Student: An arginine stands on a helix of the target, acetolactate synthase II small subunit, beside a hydrophobic patch and an exposed strand. How does this 85-residue minibinder meet that site?

Target: MKHSLTIALKNQSIAVERFLRVVRHRGFDLTHFQLNIDDGQYHVTMTVDSDKPIHLLTSQLNKLVDVKAITLQNLQQQAV

Starting binder: HNKNYKGKNKTLTLTRSKDNRIIRIKGTVDGEIILRARYDTKTRILRIYENGKLGKEEKIKPMPDIKPTELAFLKALKRFLKLIQ

Structure prediction before any mutation:
């Protein structure tokens, strides 16, 4: 199952490193990763692929002091 | 490098080839490519091109706490940050 996430991070390279280590340790495969660099924040858009529930990743990411916000980009509306 | 990038859209993007062998990293400012990196997972060679010129070539060592793909991205990020200061 693929999931797309948007994450706001502190604008420090170590914040990106810690972020990526969490993704690795939770066993999610990173298929796409984009970092937008802003004066006040780094903005991450990523796609991960895993058989595991996405909340296992998002709950761990929310524990990082570097993470300011997480938005899941999945469509909530089912086929009509 | 010393160009003024203030206020411009600065992006570093990682993509994978379909067979997962090649990792491509692209650094752009307002859509202009100023950094490209290519990491070959079989040879473990990372090449980083800055403004079209080879700036770094390195064989990535296996490490237990980070995958080579993520390490390649972080190395490209360091170079990109220097270019866009």
């Amino acid at each position: 199952m693929k999931h797309s996430l948007t994450i706001a991070l502190k604008n420090q390279s170590i914040a990106v490193e810690r972020f990526l280590r969490v993704v690795r340790h939770r066993g999610f495969d990173l298929t796409h990763f984009q970092l937008n660099i802003d004066d006040g924040q780094y903005h991450v858009t990523m796609t991960v692929d895993s058989d595991k529930p996405i909340h296992l990743l998002t709950s761990q990411l929310n524990k990082l002091v570097d993470v300011k916000a997480i938005t899941l980009q999945n469509l909530q509306q089912q086929a009509v | 490098h010393n160009k003024n990038y203030k206020g411009k859209n600065k992006t570093l993007t990682l993509t994978r080839s379909k067979d997962n062998r090649i990792i491509r990293i692209k650094g752009t400012v307002d859509g202009e490519i100023i950094l490209r990196a290519r990491y070959d997972t079989k040879t473990r060679i990372l090449r980083i091109y800055e403004n079209g010129k080879l700036g770094k070539e390195e064989k990535i060592k296996p490490m237990p706490d980070i995958k080579p793909t993520e390490l390649a991205f972080l190395k490209a990020l360091k170079r990109f940050l220097k270019l866009i200061q």

Tutor: Its first strand pairs with the target's backbone at Phe33, Leu35 and Ile37, while its helix covers target Val16 and Leu20 and reaches that arginine, Arg24. All structures and binding effects here are computed, not measured.

Student: Binder Thr11 touches target Gln34 and hydrogen-bonds to Asn36; binder Ala37 makes no lasting contact. With p.Thr11Ile + p.Ala37Ser, does predicted binding drop?

Tutor: No, it climbs, and this becomes the running best. Ile11 keeps the Gln34 contact without the hydrogen bond, and Ser37 stays off the interface. Isoleucine suits strands, but this variant alone cannot apportion credit.

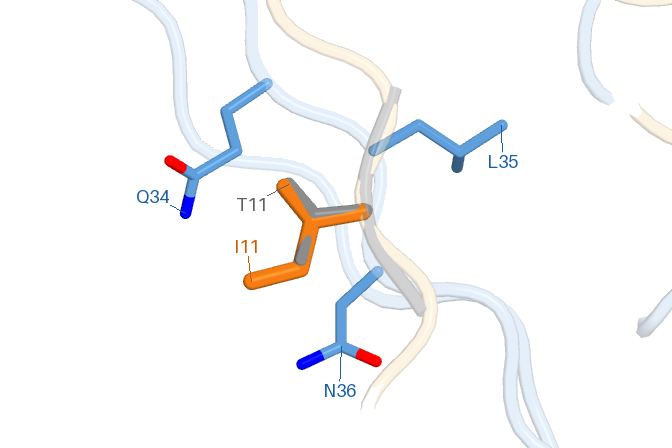
Binder p.Thr11Ile beside target Gln34, Leu35 and Asn36, with the old side chain gray, the new orange and target residues blue. Each close-up shows one of several predicted models, with close polar atoms joined by dashes; the text follows the consensus of the predictions, so the two can differ.

Student: Ile11 now rests on target Gln34. Summarise the predicted consequence of p.Ile11Thr.

Tutor: Reduced binding, so Ile11 stays. The hydrogen bond to target Asn36 returns, but binder Lys67, Glu70 and Phe73 lose contacts. Because Ser37 remains, this isolates isoleucine's benefit; nonpolar packing may be worth more here than an exposed hydrogen bond.

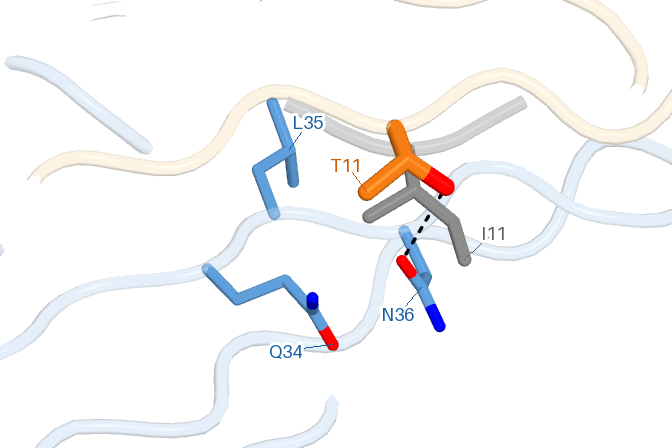
Binder p.Ile11Thr beside target Gln34, Leu35 and Asn36.

Student: On the binder's helix, Lys67 lies against target Arg24. Gain, loss or no change from p.Lys67His?

Tutor: No predicted change, and Lys67 is kept. Histidine also meets Arg24, suggesting that this contact does not require lysine.

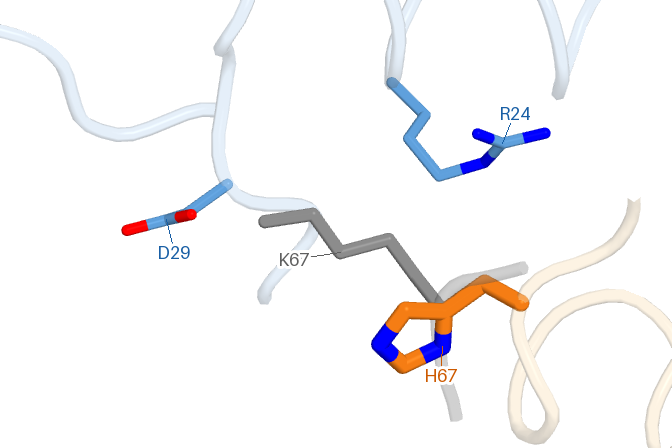
Binder p.Lys67His with target Arg24 and Asp29.

Student: Binder Asp65 hydrogen-bonds through its backbone to target Arg24, while binder Glu70 salt-bridges Arg24 and touches target Leu20. Describe the affinity change from p.Asp65Glu + p.Glu70Tyr.

Tutor: Predicted affinity holds steady, and neither is adopted. Glu65 only grazes Arg24, and Tyr70 lies against it without a salt bridge. New contacts elsewhere, including binder Phe73 with target Leu30, may offset the losses.

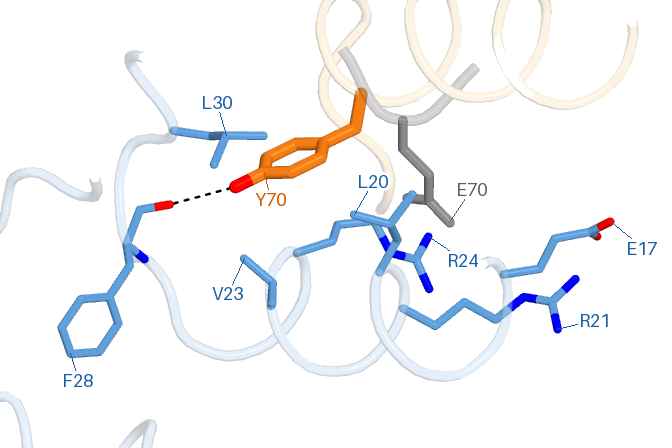
Binder p.Glu70Tyr among target residues including Leu20, Arg21 and Arg24.

Student: Binder Lys10 touches target Ile37 and pairs with its backbone; binder Lys67 meets target Arg24. In which direction does p.Lys10Trp + p.Lys67Tyr push binding?

Tutor: Downward, in the prediction, so both are dropped. Tyr67 still meets Arg24. Trp10 spreads over target Leu35, Asn36, Ile37 and Tyr42 but loses the backbone bond, and binder Phe80 and Ile84 leave Ile37. The bulky ring may disturb the strand pairing, though neither mutation is tested alone.

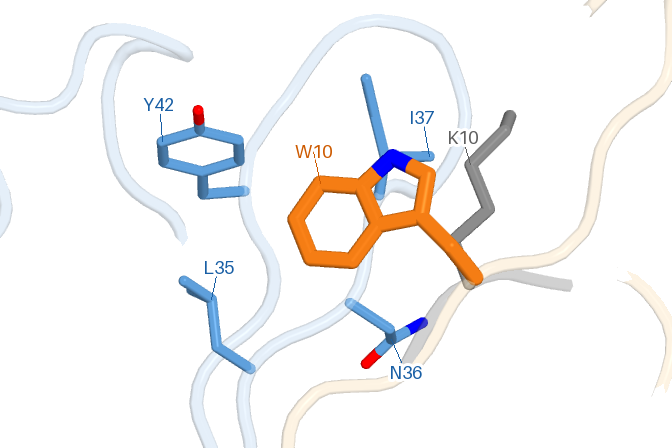
Binder p.Lys10Trp with target Leu35, Asn36, Ile37 and Tyr42.

Student: Binder Asp65 has that backbone bond to target Arg24. Does p.Asp65Gln leave binding unchanged?

Tutor: Yes, essentially unchanged as modelled, and Asp65 stays. Glutamine makes the same backbone bond, so the negative charge seems dispensable.

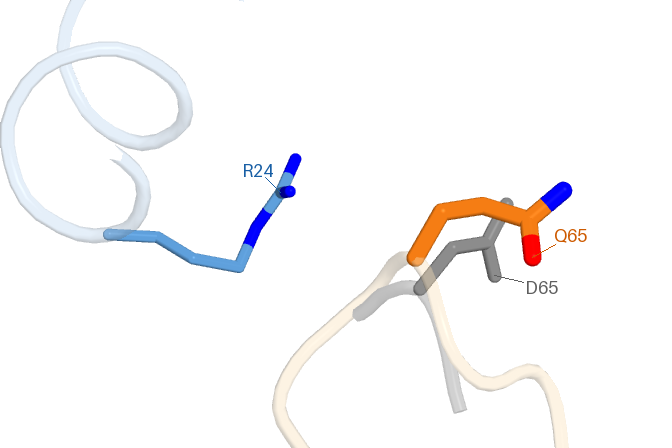
Binder p.Asp65Gln beside target Arg24.

Student: Binder Leu14 pairs with the backbone of target Phe33. Judge the p.Leu14Phe variant: does predicted binding drop?

Tutor: Yes, it drops, so Leu14 remains. Phenylalanine keeps the pairing and adds packing against Phe33. The contacts do not explain the loss.

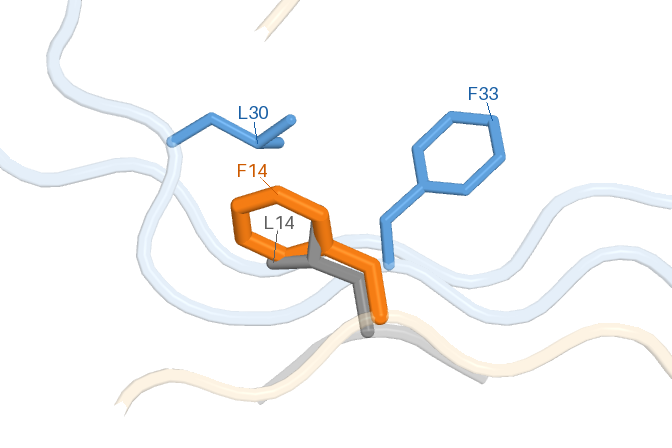
Binder p.Leu14Phe with target Leu30 and Phe33.

Student: Ile66, early in the binder's helix, only brushes target Arg24. Summarise the consequence of p.Ile66Ser.

Tutor: Enhanced predicted binding, giving a new running best. Serine also just brushes Arg24, while binder Asp65 loses its bond to that arginine and binder Lys67 brings a like charge near it. None of that explains a gain; perhaps a small polar residue suits the start of this helix.

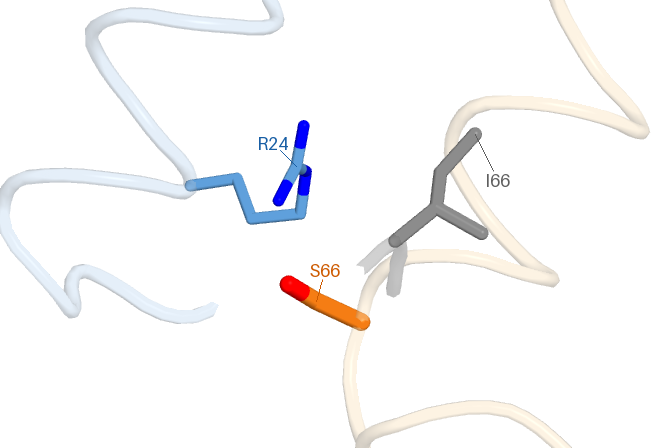
Binder p.Ile66Ser near target Arg24, with the old binder laid onto the new pose.

Student: Pro68, in the same helix, has no lasting target contact. Gain, loss or no change from p.Pro68Val?

Tutor: A predicted gain, and Val68 joins the running best. It too stays off the target, but the close approach of like charges between binder Lys67 and target Arg24 disappears. Replacing proline restores a backbone amide hydrogen and may let the helix settle better.

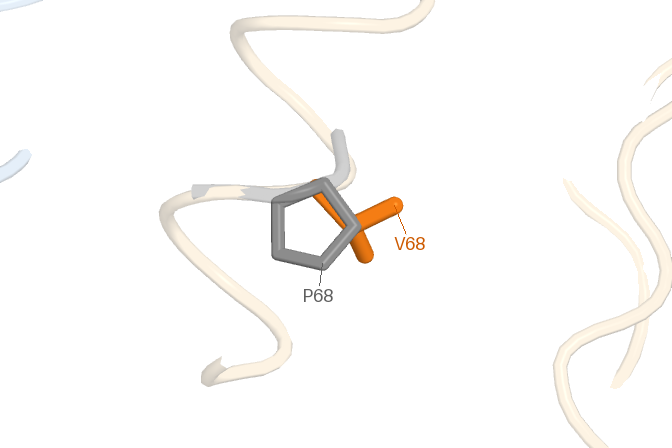
Binder p.Pro68Val, with no target residue near enough to draw.

Student: Binder Ile11 now touches target Gln34 and Asn36. Describe the affinity change from p.Ile11Phe.

Tutor: Predicted affinity holds steady, and Ile11 is retained. Phenylalanine covers the same residues, so either hydrophobic side chain appears adequate.

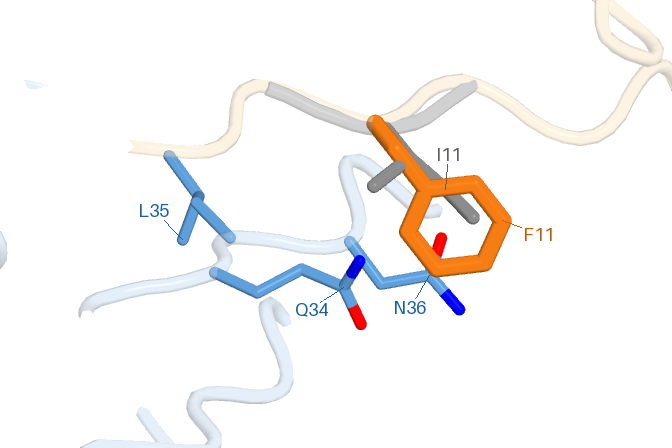
Binder p.Ile11Phe beside target Gln34, Leu35 and Asn36.

Student: Further along that strand, Thr15 scarcely reaches target Thr31 and His32. In which direction does p.Thr15Gln push binding?

Tutor: Nowhere; predicted binding stays put, as does Thr15. Glutamine hydrogen-bonds to Thr31's backbone and lies against His32, and binder Arg16 extends the strand pairing. The cost of ordering and desolvating these polar groups may cancel the benefit.

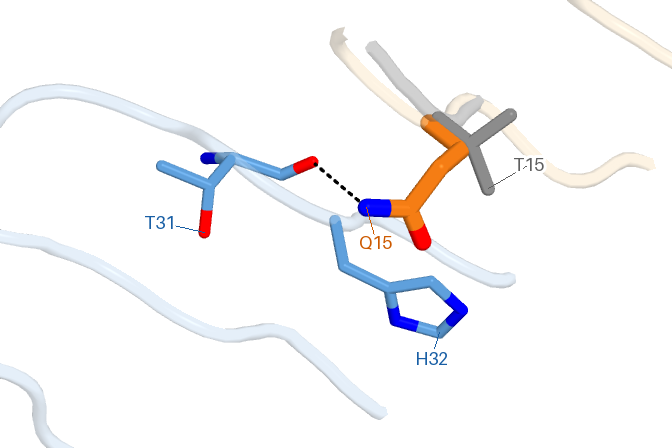
Binder p.Thr15Gln with target Thr31 and His32.

Student: Binder Leu12 pairs with the backbone of target Leu35. Does p.Leu12Val leave binding unchanged?

Tutor: Yes, the prediction is about the same, and Leu12 stays. Valine favors strands and preserves the backbone bond, which is probably what counts.

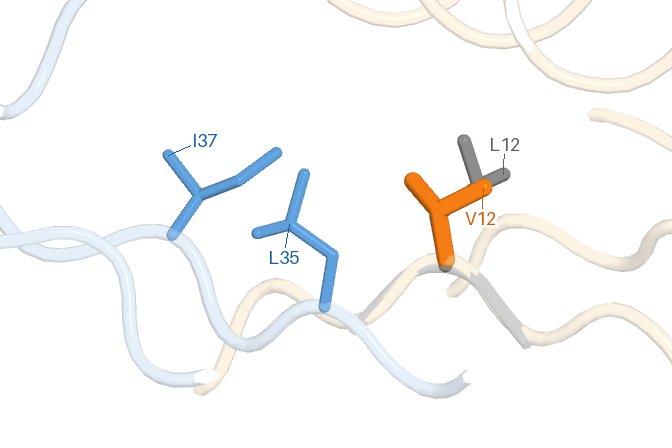
Binder p.Leu12Val with target Leu35 and Ile37.

Student: Phe80, late in the binder's helix, leans on target Ile37. Judge p.Phe80Gln: does predicted binding drop?

Tutor: No, it holds steady, and the running best keeps Phe80. Glutamine still reaches Ile37, so an aromatic ring seems optional.

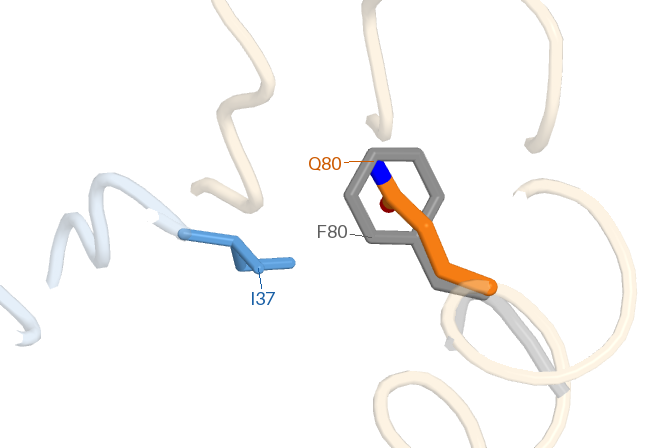
Binder p.Phe80Gln beside target Ile37.

Student: Leu77, on that helix, nestles against target Ser13, Val16 and Leu35. Summarise the consequence of p.Leu77Arg.

Tutor: Reduced predicted binding, so Leu77 stays. Arginine hydrogen-bonds to target Ser13 and Tyr42 but gives up Val16 and Leu35. Those bonds probably cannot repay the lost hydrophobic packing and the cost of placing a charge there.

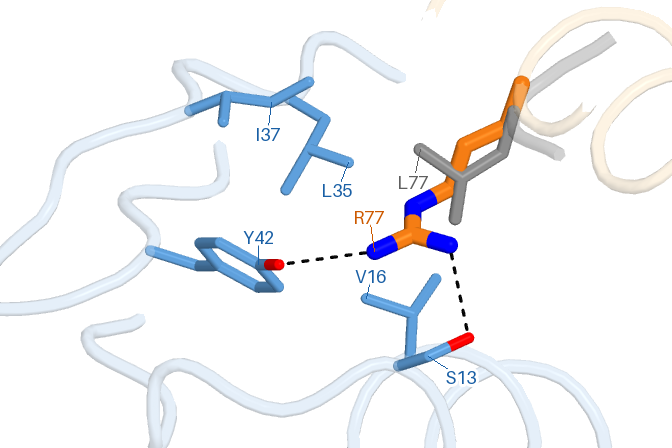
Binder p.Leu77Arg among target Ser13, Val16, Leu35, Ile37 and Tyr42.

Student: Binder Asn9, in a loop, hydrogen-bonds to target Asn36, and binder Lys10 pairs with target Ile37. Gain, loss or no change from p.Asn9Tyr + p.Lys10Met?

Tutor: No change in computed binding; neither is carried forward. Tyr9 makes no lasting contact, while Met10 keeps both the backbone bond and the packing with Ile37. The loop's hydrogen bond looks expendable, at least in this pair.

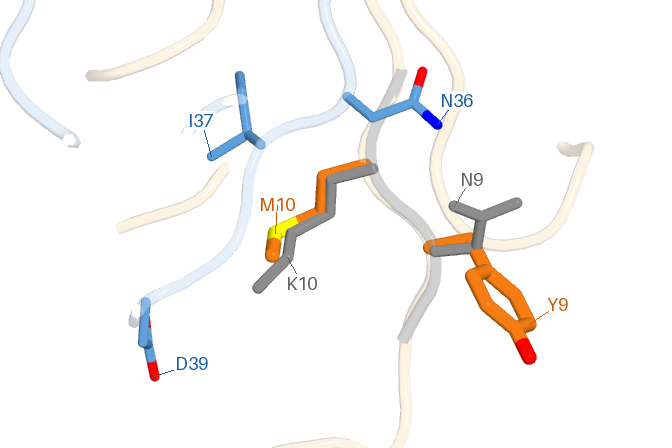
Binder p.Asn9Tyr + p.Lys10Met with target Asn36, Ile37 and Asp39.

Student: Again starting from binder Lys10 against target Ile37, describe the affinity change from p.Lys10Leu.

Tutor: Predicted affinity holds steady, and Lys10 remains. Leucine preserves the packing and backbone bond, although binder Ile84 slips off Ile37. The position seems tolerant while the pairing survives.

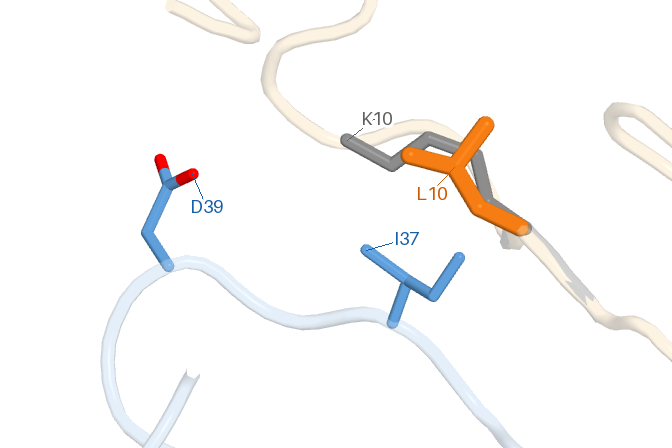
Binder p.Lys10Leu with target Ile37 and Asp39.

Student: Which design is best overall?

Tutor: The one carrying p.Thr11Ile + p.Ala37Ser + p.Ile66Ser + p.Pro68Val. It is predicted to be far better than the start, with a confidently modelled interface.

Final binder: HNKNYKGKNKILTLTRSKDNRIIRIKGTVDGEIILRSRYDTKTRILRIYENGKLGKEEKIKPMPDSKVTELAFLKALKRFLKLIQ

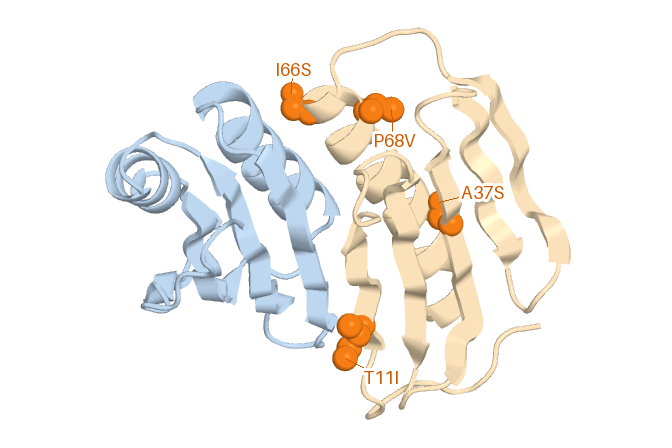
The whole final complex, target pale blue and binder pale orange, with side chains that differ from the start as orange spheres.

Student: What does this target want from a binder?

Tutor: The predictions favor a strand whose positions 10, 12 and 14 pair with target Ile37, Leu35 and Phe33. Lysine, methionine or leucine serves at 10, leucine or valine at 12, and leucine beats phenylalanine at 14. Position 11 prefers a hydrophobic side chain to threonine.

On the binder's helix, they favor nonpolar Leu77 against target Val16 and Leu35. Binder Phe73 and Leu74, never varied, cover the patch around target Leu20, and binder positions 80, 81 and 84 meet target Ile37. Near target Arg24, serine at 66 and valine in place of proline at 68 help, while binder Glu70's salt bridge appears replaceable.

The predictions argue against arginine at 77, against tryptophan at 10 combined with tyrosine at 67, and against trading hydrophobic packing for extra side-chain hydrogen bonds.